User: The target is a jacalin-type lectin domain-containing protein from Agaricales.

Target sequence: MSSEPFLSSISQTRSVGINQQNFESFNDLVRLGGFPVTQKLERISKIQVWGRDRIEGIEVTYIFKPDPFPQAPHILLHGLKMVRTRRCFLYSLPQLIALSIDRQFLVGVYGQRNAADNIGSISFVIFDEDNGRVEVKGPFGSPPRPGTAYGTFGHIVAFAGTEQSTFGLCALSMIKMDSHVNSFL

Starting minibinder: MKERLEVFHDGEDKPAITVELEEEGNKITIKIYLAKGYSFSDPPVLAAALAAIYAAVRRRRRRRR

Predicted starting complex, target first:
């Protein structure tokens, strides 16, 4: 059998959380310009989440490869960033994850659904190629409890999901890029 | 050649999971060690271990060159 060239592949996980047709959908890969433009996407450099009993918002910073000049990062926010100011009393606190530009990569996302099947908690697995260290950031959101876990691993390059203006983030899925071609690891 | 990766929970100084990957020819051996209190019956532990295996394979491929 002749060898095949390397091909990049993009996959999207099943969503976690509540997903209905009337919720606003988002796909950061599409938002950033679709597949031709995403060939310039290098990695996620920053993730910020908000939530207490459920994850209510997520803000992701995307870094692009130079072509040939450096490009500004793109910051995309989904859901609710802040607690309602009128009658809201800090039930949603920001939690920040900074992935450094020293070749740290998001290689896993996992957590727990809450009793209502919303995104209860979320944790991020970060690989630092320079020192060979893997670190789990989190869990963020509600404390772990008996229920349905979710998770995925791989080179996570973007997020997709659904949101609604008063509820915030409804569902989340991970977009993965893999350069392996029809071969085993 | 051998790769070793340690998975740390945020702020902890001891690893929760250690992954060792050894490749000899066409044979890959993967050893996973869990600290006390961690079990693969917990899906988050399994997810973190799989992510660590992926990271180890990625690091191995780059060092092969």
């Amino acid at each position: 059998m002749s060898s095949e060239p390397f091909l990049s592949s993009i996959s999207q996980t099943r969503s976690v959380g509540i997903n209905q047709q009337n919720f606003e959908s988002f796909n950061d890969l599409v938002r950033l310009g679709g597949f031709p433009v995403t060939q310039k996407l290098e990695r996620i450099s920053k993730i910020q989440v908000w939530g207490r009993d459920r994850i209510e918002g997520i803000e992701v910073t995307y870094i692009f490869k130079p072509d040939p000049f450096p490009q500004a990062p793109h910051i995309l926010l989904h859901g609710l960033k802040m607690v309602r100011t009128r009658r809201c009393f800090l039930y949603s606190l920001p939690q920040l994850i900074a992935l450094s530009i020293d070749r740290q990569f998001l290689v896993g996302v996992y957590g727990q659904r809450n009793a209502a099947d919303n995104i209860g908690s979320i944790s991020f697995v970060i690989f630092d190629e320079d020192n060979g260290r893997v670190e789990v950031k989190g869990p963020f959101g509600s404390p772990p409890r008996p229920g349905t876990a979710y998770g995925t691993f791989g080179h996570i390059v973007a997020f997709a999901g659904t949101e609604q203006s008063t509820f915030g983030l409804c569902a989340l899925s991970m977009i993965k890029m893999d350069s392996h071609v029809n071969s085993f690891l | 050649m051998k790769e070793r990766l340690e998975v740390f929970h945020d702020g902890e100084d001891k690893p929760a999971i250690t992954v060792e990957l050894e490749e000899e020819g066409n044979k890959i051996t993967i050893k996973i060690y869990l600290a006390k209190g961690y079990s693969f019956s917990d899906p988050p532990v399994l997810a973190a271990a799989l992510a660590a295996i992926y990271a180890a394979v990625r690091r191995r491929r780059r060092r092969r060159r």

Model: Every structure and every verdict on binding here comes from computation, and none from measurement.

User: What does F8E do, in the binder's first strand?

Model: Phe8 has no contacts to report, because the starting design has no reliable placement on the target. The mutant underperforms in silico. It too lacks a dependable pose, so contacts cannot explain the difference.

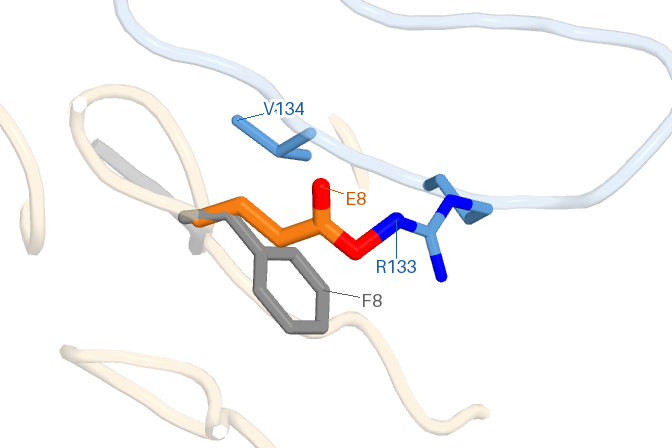
F8E beside target Arg133 and Val134, with the old side chain gray, the new one orange and target residues blue. Throughout, dashed lines are the polar contacts of just the one model drawn; the text follows the consensus of the predictions, so the two can differ.

User: And P43R, at the beginning of the helix?

Model: Pro43 has no known partner either. Predicted binding is essentially unchanged with arginine, and the pose stays uncertain. The starting design remains the incumbent.

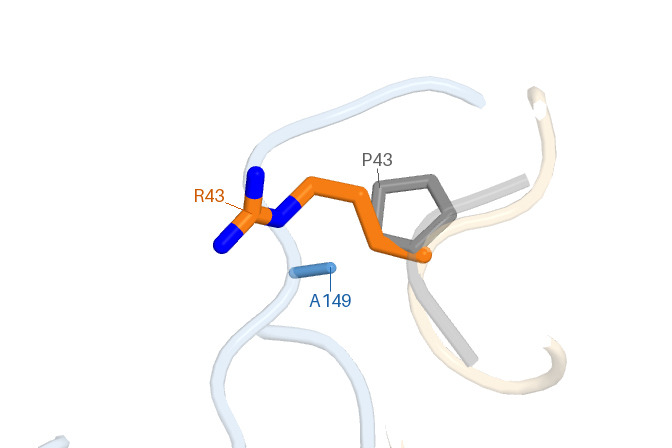
P43R near target Ala149.

User: What about E6Y + A51M + R61Y?

Model: Glu6 is in the first strand and Ala51 and Arg61 are in the helix, all without established contacts. This mutant is a poorer predicted binder. The added hydrophobic bulk yields no trustworthy pose, and no single substitution can be blamed.

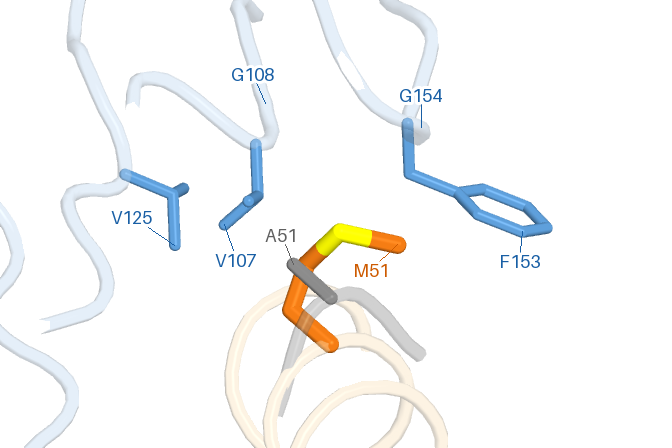
A51M with target Val107, Gly108, Val125, Phe153 and Gly154.

User: How does L5F fare?

Model: Leu5 is another first-strand residue whose partners are undefined. Swapping it for a ring is predicted to diminish binding. The placement is still unresolved, leaving no structural explanation.

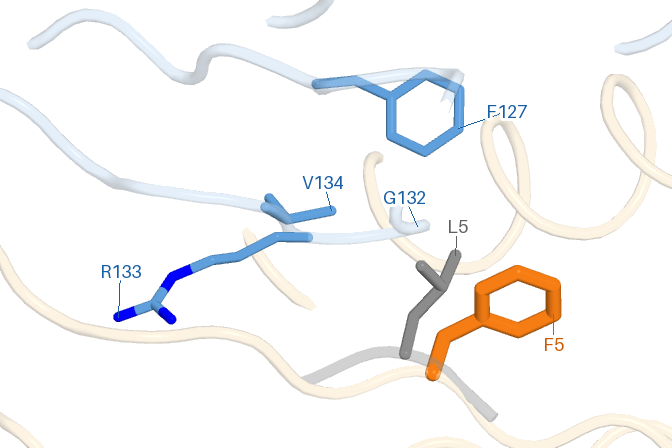
L5F with target Phe127, Gly132, Arg133 and Val134.

User: What happens with R58Y + R61D?

Model: Both arginines lie in the helix's highly positive end, with no assignable contacts. The mutant outperforms the start by a wide margin in silico and becomes the incumbent. A credible pose now appears, in which Tyr58 grazes target Phe105, Phe127, Glu129 and His155, and Asp61 brushes target His180. A ring may suit that largely aromatic patch, and reducing the positive charge may also help, but the two contributions cannot be separated.

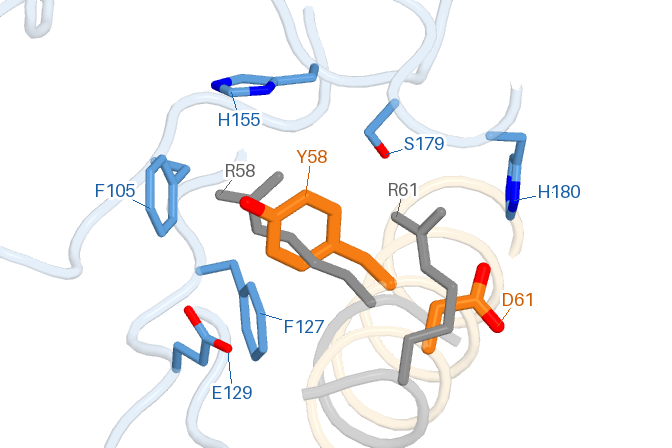
R58Y + R61D with target Phe105, Phe127, Glu129, His155, Ser179 and His180.

User: From there, what does F8L + V57Y + D61H do?

Model: Phe8 rests against target Arg133, and its backbone hydrogen-bonds to target Val134 and Val136, pairing one strand with another. In the helix, Val57 has no consistent partner and Asp61 just reaches target His180. The combination is a much poorer predicted binder, and the defined pose disappears. Losing the ring beside the arginine could matter, though either helix substitution might be responsible.

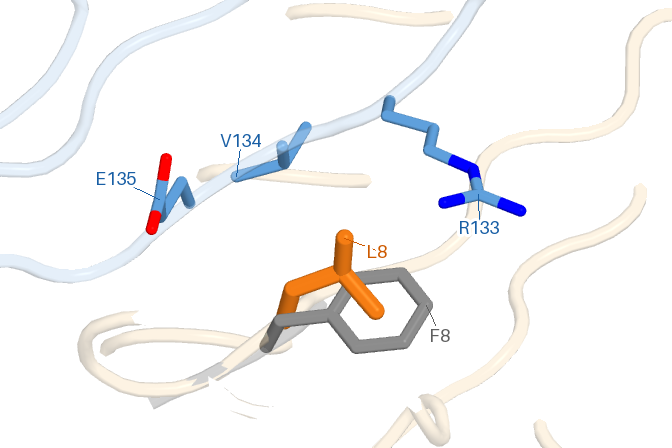
F8L with target Arg133, Val134 and Glu135.

User: And P44V?

Model: Pro44, in the helix's first turn, lies against target Tyr110. Valine is predicted to diminish binding sharply. It still touches Tyr110, but binder Leu5, His9 and Pro43 lose their packing on target Val134, Val136 and Ala149, respectively. Binder Asp10 also comes close to the like-charged target Glu135. A side chain that branches so near the backbone may fit this turn badly and shift the whole binder.

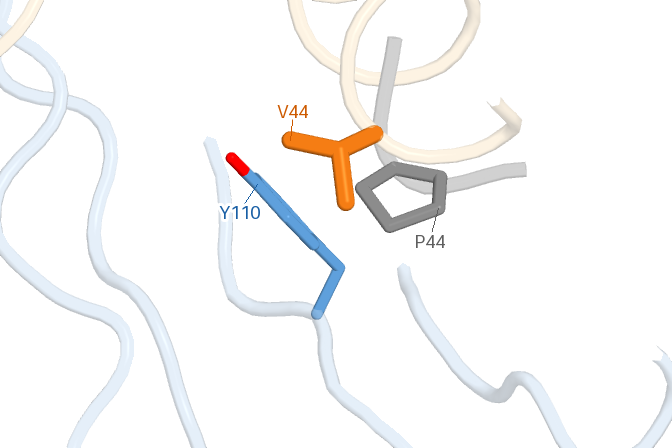
P44V against target Tyr110.

User: How about F8D + D10M + A48V?

Model: Phe8 sits on target Arg133. Asp10, in the loop after the strand, makes a backbone hydrogen bond to target Val136 and a salt bridge with target Lys137. Ala48, in the helix, lightly touches target Tyr110 and Val136. In silico, the mutant badly underperforms the incumbent and has no reliable pose. Removing the ring, breaking the charge pair and crowding the helix face are all plausible causes.

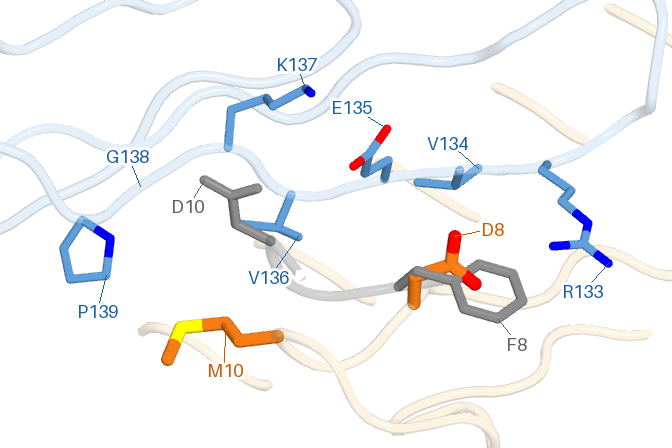
F8D + D10M with the target segment from Arg133 to Pro139.

User: What does P43H give?

Model: Pro43 leans on target Ala149. Histidine makes a better predicted binder, which takes over as the incumbent. His43 touches the same alanine, so the contacts do not account for the gain. Its flat ring may simply cover that small side chain more fully.

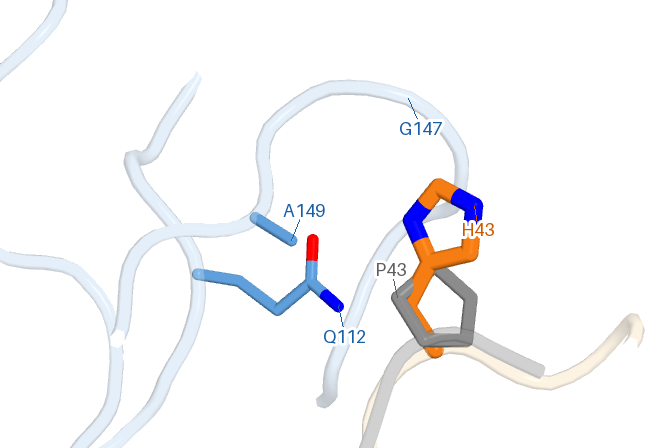
P43H with target Gln112, Gly147 and Ala149.

User: And R4Q, early in the first strand?

Model: Arg4 makes only glancing contact with target Gly132. The mutant is a far poorer predicted binder. Gln4 keeps that faint contact, and binder Tyr58 gains packing on target His180, neither of which explains the drop. The positive charge might matter at longer range, given target Glu129 and Asp130 in the neighboring loop, but that is conjecture.

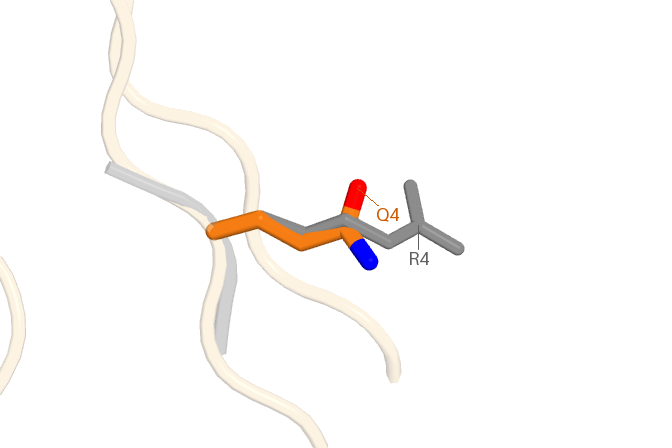
R4Q, with no target residue close enough to be drawn.

User: What about F8W?

Model: Phe8 still packs against target Arg133 amid the strand pairing. Tryptophan is predicted to diminish binding greatly. Trp8 retains the same contacts, but binder Asp10 loses its backbone hydrogen bond to target Val136. The larger ring may pry at the end of the paired strands, so being aromatic is apparently not enough here.

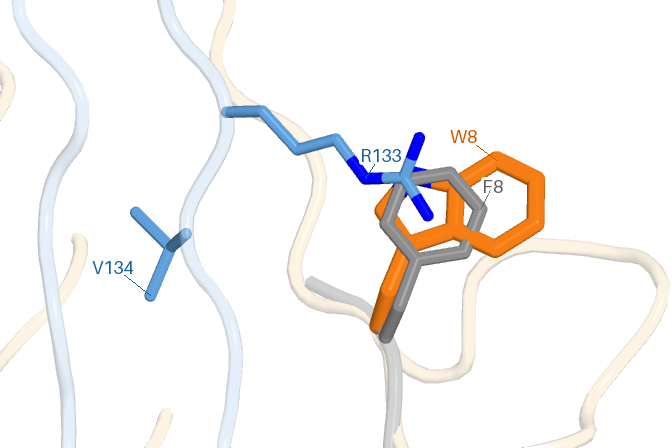
F8W with target Arg133 and Val134.

User: How does L5V + P44S + R65Q compare?

Model: Leu5 nestles among target Phe127, Gly132 and Val134, Pro44 meets target Tyr110, and the terminal Arg65 touches target Ser183. This mutant underperforms heavily in silico. Val5 reaches only Val134, Ser44 stays on Tyr110, and Gln65 has no lasting contact. Binder His43 leaves target Ala149, while binder Tyr58 and Arg59 pick up target Glu129 and Gly132, respectively. Valine may be too short for the hydrophobic site at position 5, though it is not tested alone.

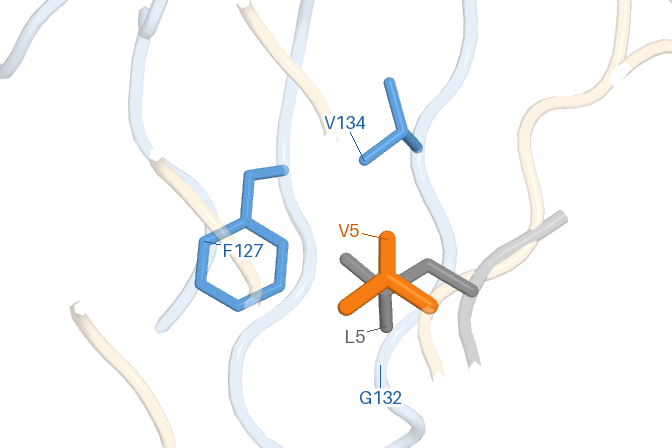
L5V with target Phe127, Gly132 and Val134.

User: And P44S + D61E + R65Q?

Model: Pro44 contacts target Tyr110, Asp61 skims target His180, and Arg65 meets target Ser183. Together the substitutions are predicted to boost binding, and all three enter the incumbent. Ser44 keeps Tyr110, while neither Glu61 nor Gln65 holds a steady contact. Glutamate generally favors helices more than aspartate does, and a small polar serine suits a helix's first turn, but neither can be given the credit. Since the previous mutant shares P44S + R65Q, suspicion for its decline falls more heavily on L5V.

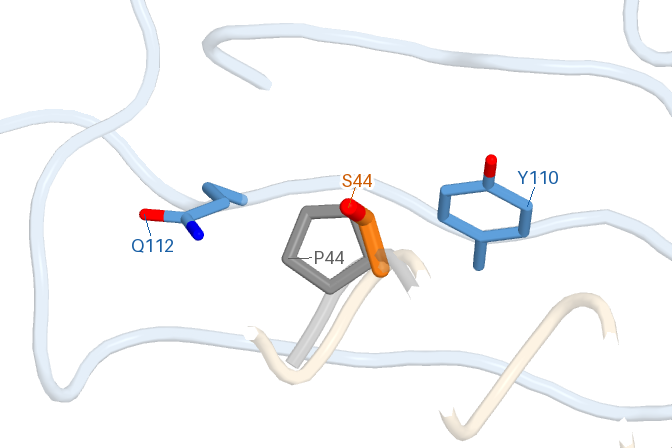
P44S with target Tyr110 and Gln112.

User: What does H9F do?

Model: His9, late in the first strand, lies against target Val136. The phenylalanine mutant outperforms the incumbent in silico and replaces it. Phe9 stays on Val136, where a nonpolar ring probably suits the valine better than histidine does. Next door, binder Asp10 gives up its salt bridge with target Lys137, but packs against that lysine and gains a hydrogen bond to the backbone of target Gly138.

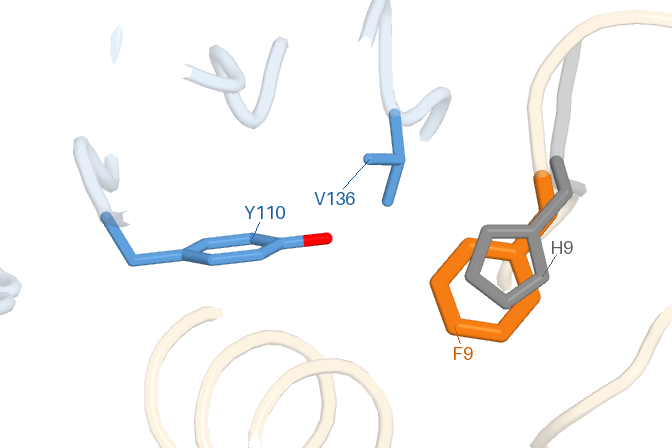
H9F with target Tyr110 and Val136.

User: What comes of L50Q + A51G, in the middle of the helix?

Model: Leu50 packs against target Phe153, and Ala51 against target Val107 and Val125. The result is a poorer predicted binder. Gln50 still meets Phe153, as binder Ala47 now does, but Gly51 only skims the two valines and Phe153. Both substitutions remove nonpolar surface from a hydrophobic patch, and glycine tends to loosen helices, so either could contribute.

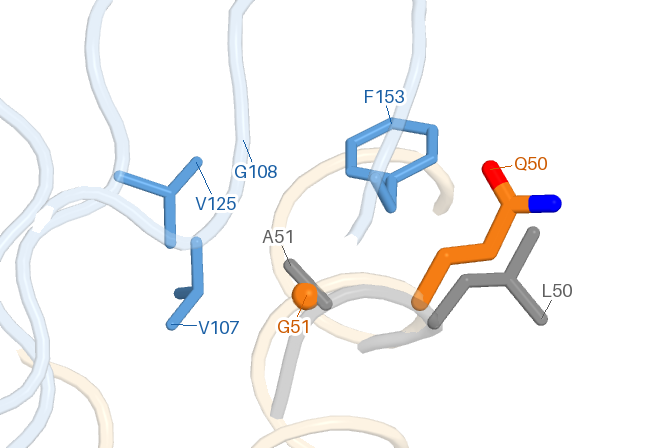
L50Q + A51G with target Val107, Gly108, Val125 and Phe153.

User: And F9I + Q65W?

Model: Phe9 covers target Val136, whereas Gln65 has no regular partner. The pair is predicted to diminish binding substantially. Ile9 still touches Val136 and Trp65 finds no stable contact, while binder Asp10 loses its hydrogen bond to target Gly138. That nearby loss hints that position 9 needs a ring's shape as well as hydrophobicity, but the tryptophan cannot be ruled out.

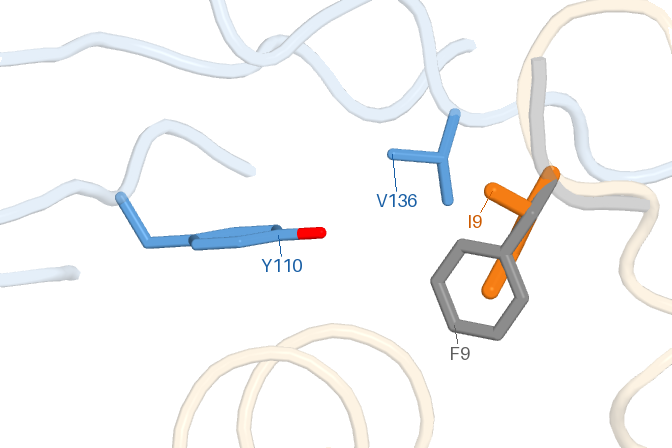
F9I with target Tyr110 and Val136.

User: What about A51V?

Model: Ala51 fits against target Val107 and Val125. With valine, the design underperforms in silico. Val51 additionally reaches target Gly108 and Phe153, and binder Ser44 gains a hydrogen bond to target Tyr110. However, binder Leu50, Tyr54 and Tyr58 lose their packing on target Phe153, His155 and Phe105, respectively. The extra bulk probably wedges the helix away from the surface, costing more than it gains locally.

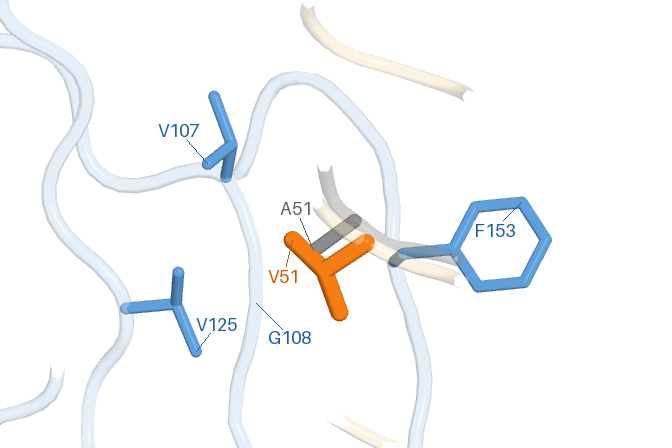
A51V with target Val107, Gly108, Val125 and Phe153.

User: Which design comes out best overall?

Model: It is the incumbent carrying H9F + P43H + P44S + R58Y + R61E + R65Q. It is a far better predicted binder than the start, and its interface is modelled with confidence.

Final sequence: MKERLEVFFDGEDKPAITVELEEEGNKITIKIYLAKGYSFSDHSVLAAALAAIYAAVYRRERRRQ

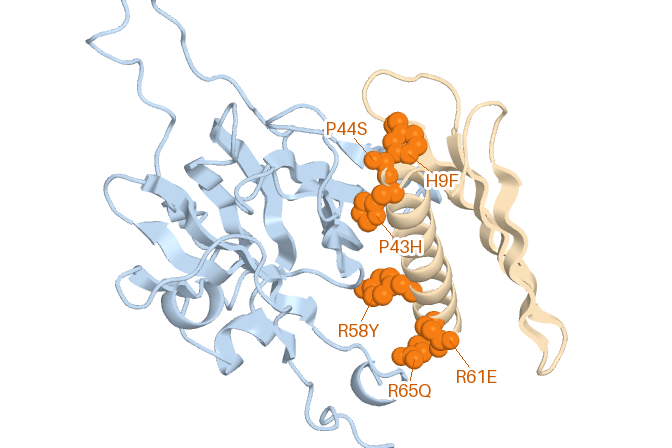
The final complex, with the target pale blue, the binder pale orange and side chains that differ from the start shown as orange spheres.

User: So what does this target want from a binder?

Model: The predictions favor a strand and a helix working together. Binder Glu6, Phe8 and Asp10 make backbone hydrogen bonds along target Gly132, Val134 and Val136. On that strand, the favored side chains are leucine at 5, reaching target Phe127, a small hydrophobe at 7 on target Val134, and phenylalanines at 8 and 9 on target Arg133 and Val136. Arginine is preferred to glutamine at 4, despite its minimal contact.

The helix does best with small residues where it lies close to the target: Ser44 and Ala47 on target Tyr110, Ala51 on target Val107 and Val125, and Ala55 on target Phe127. Larger side chains flank them, with His43 on target Ala149, Leu50 on target Phe153, Tyr54 spanning target Val107 and Phe153 through His155, and Tyr58 on target Phe105. Binder Arg59 hydrogen-bonds to the backbone of target Glu129 and Asp130, and binder Arg62 forms a salt bridge with Glu129. Several of these positions are never varied, so their roles rest on the modelled structure alone.

The predictions argue against valine at 44 or 51, and against tryptophan or glutamate at 8. More tentatively, they disfavor any other residue tried at 5, isoleucine at 9, and stripping nonpolar surface from 50 and 51. They reward a close fit that keeps the strand paired and the helix seated, more than added bulk.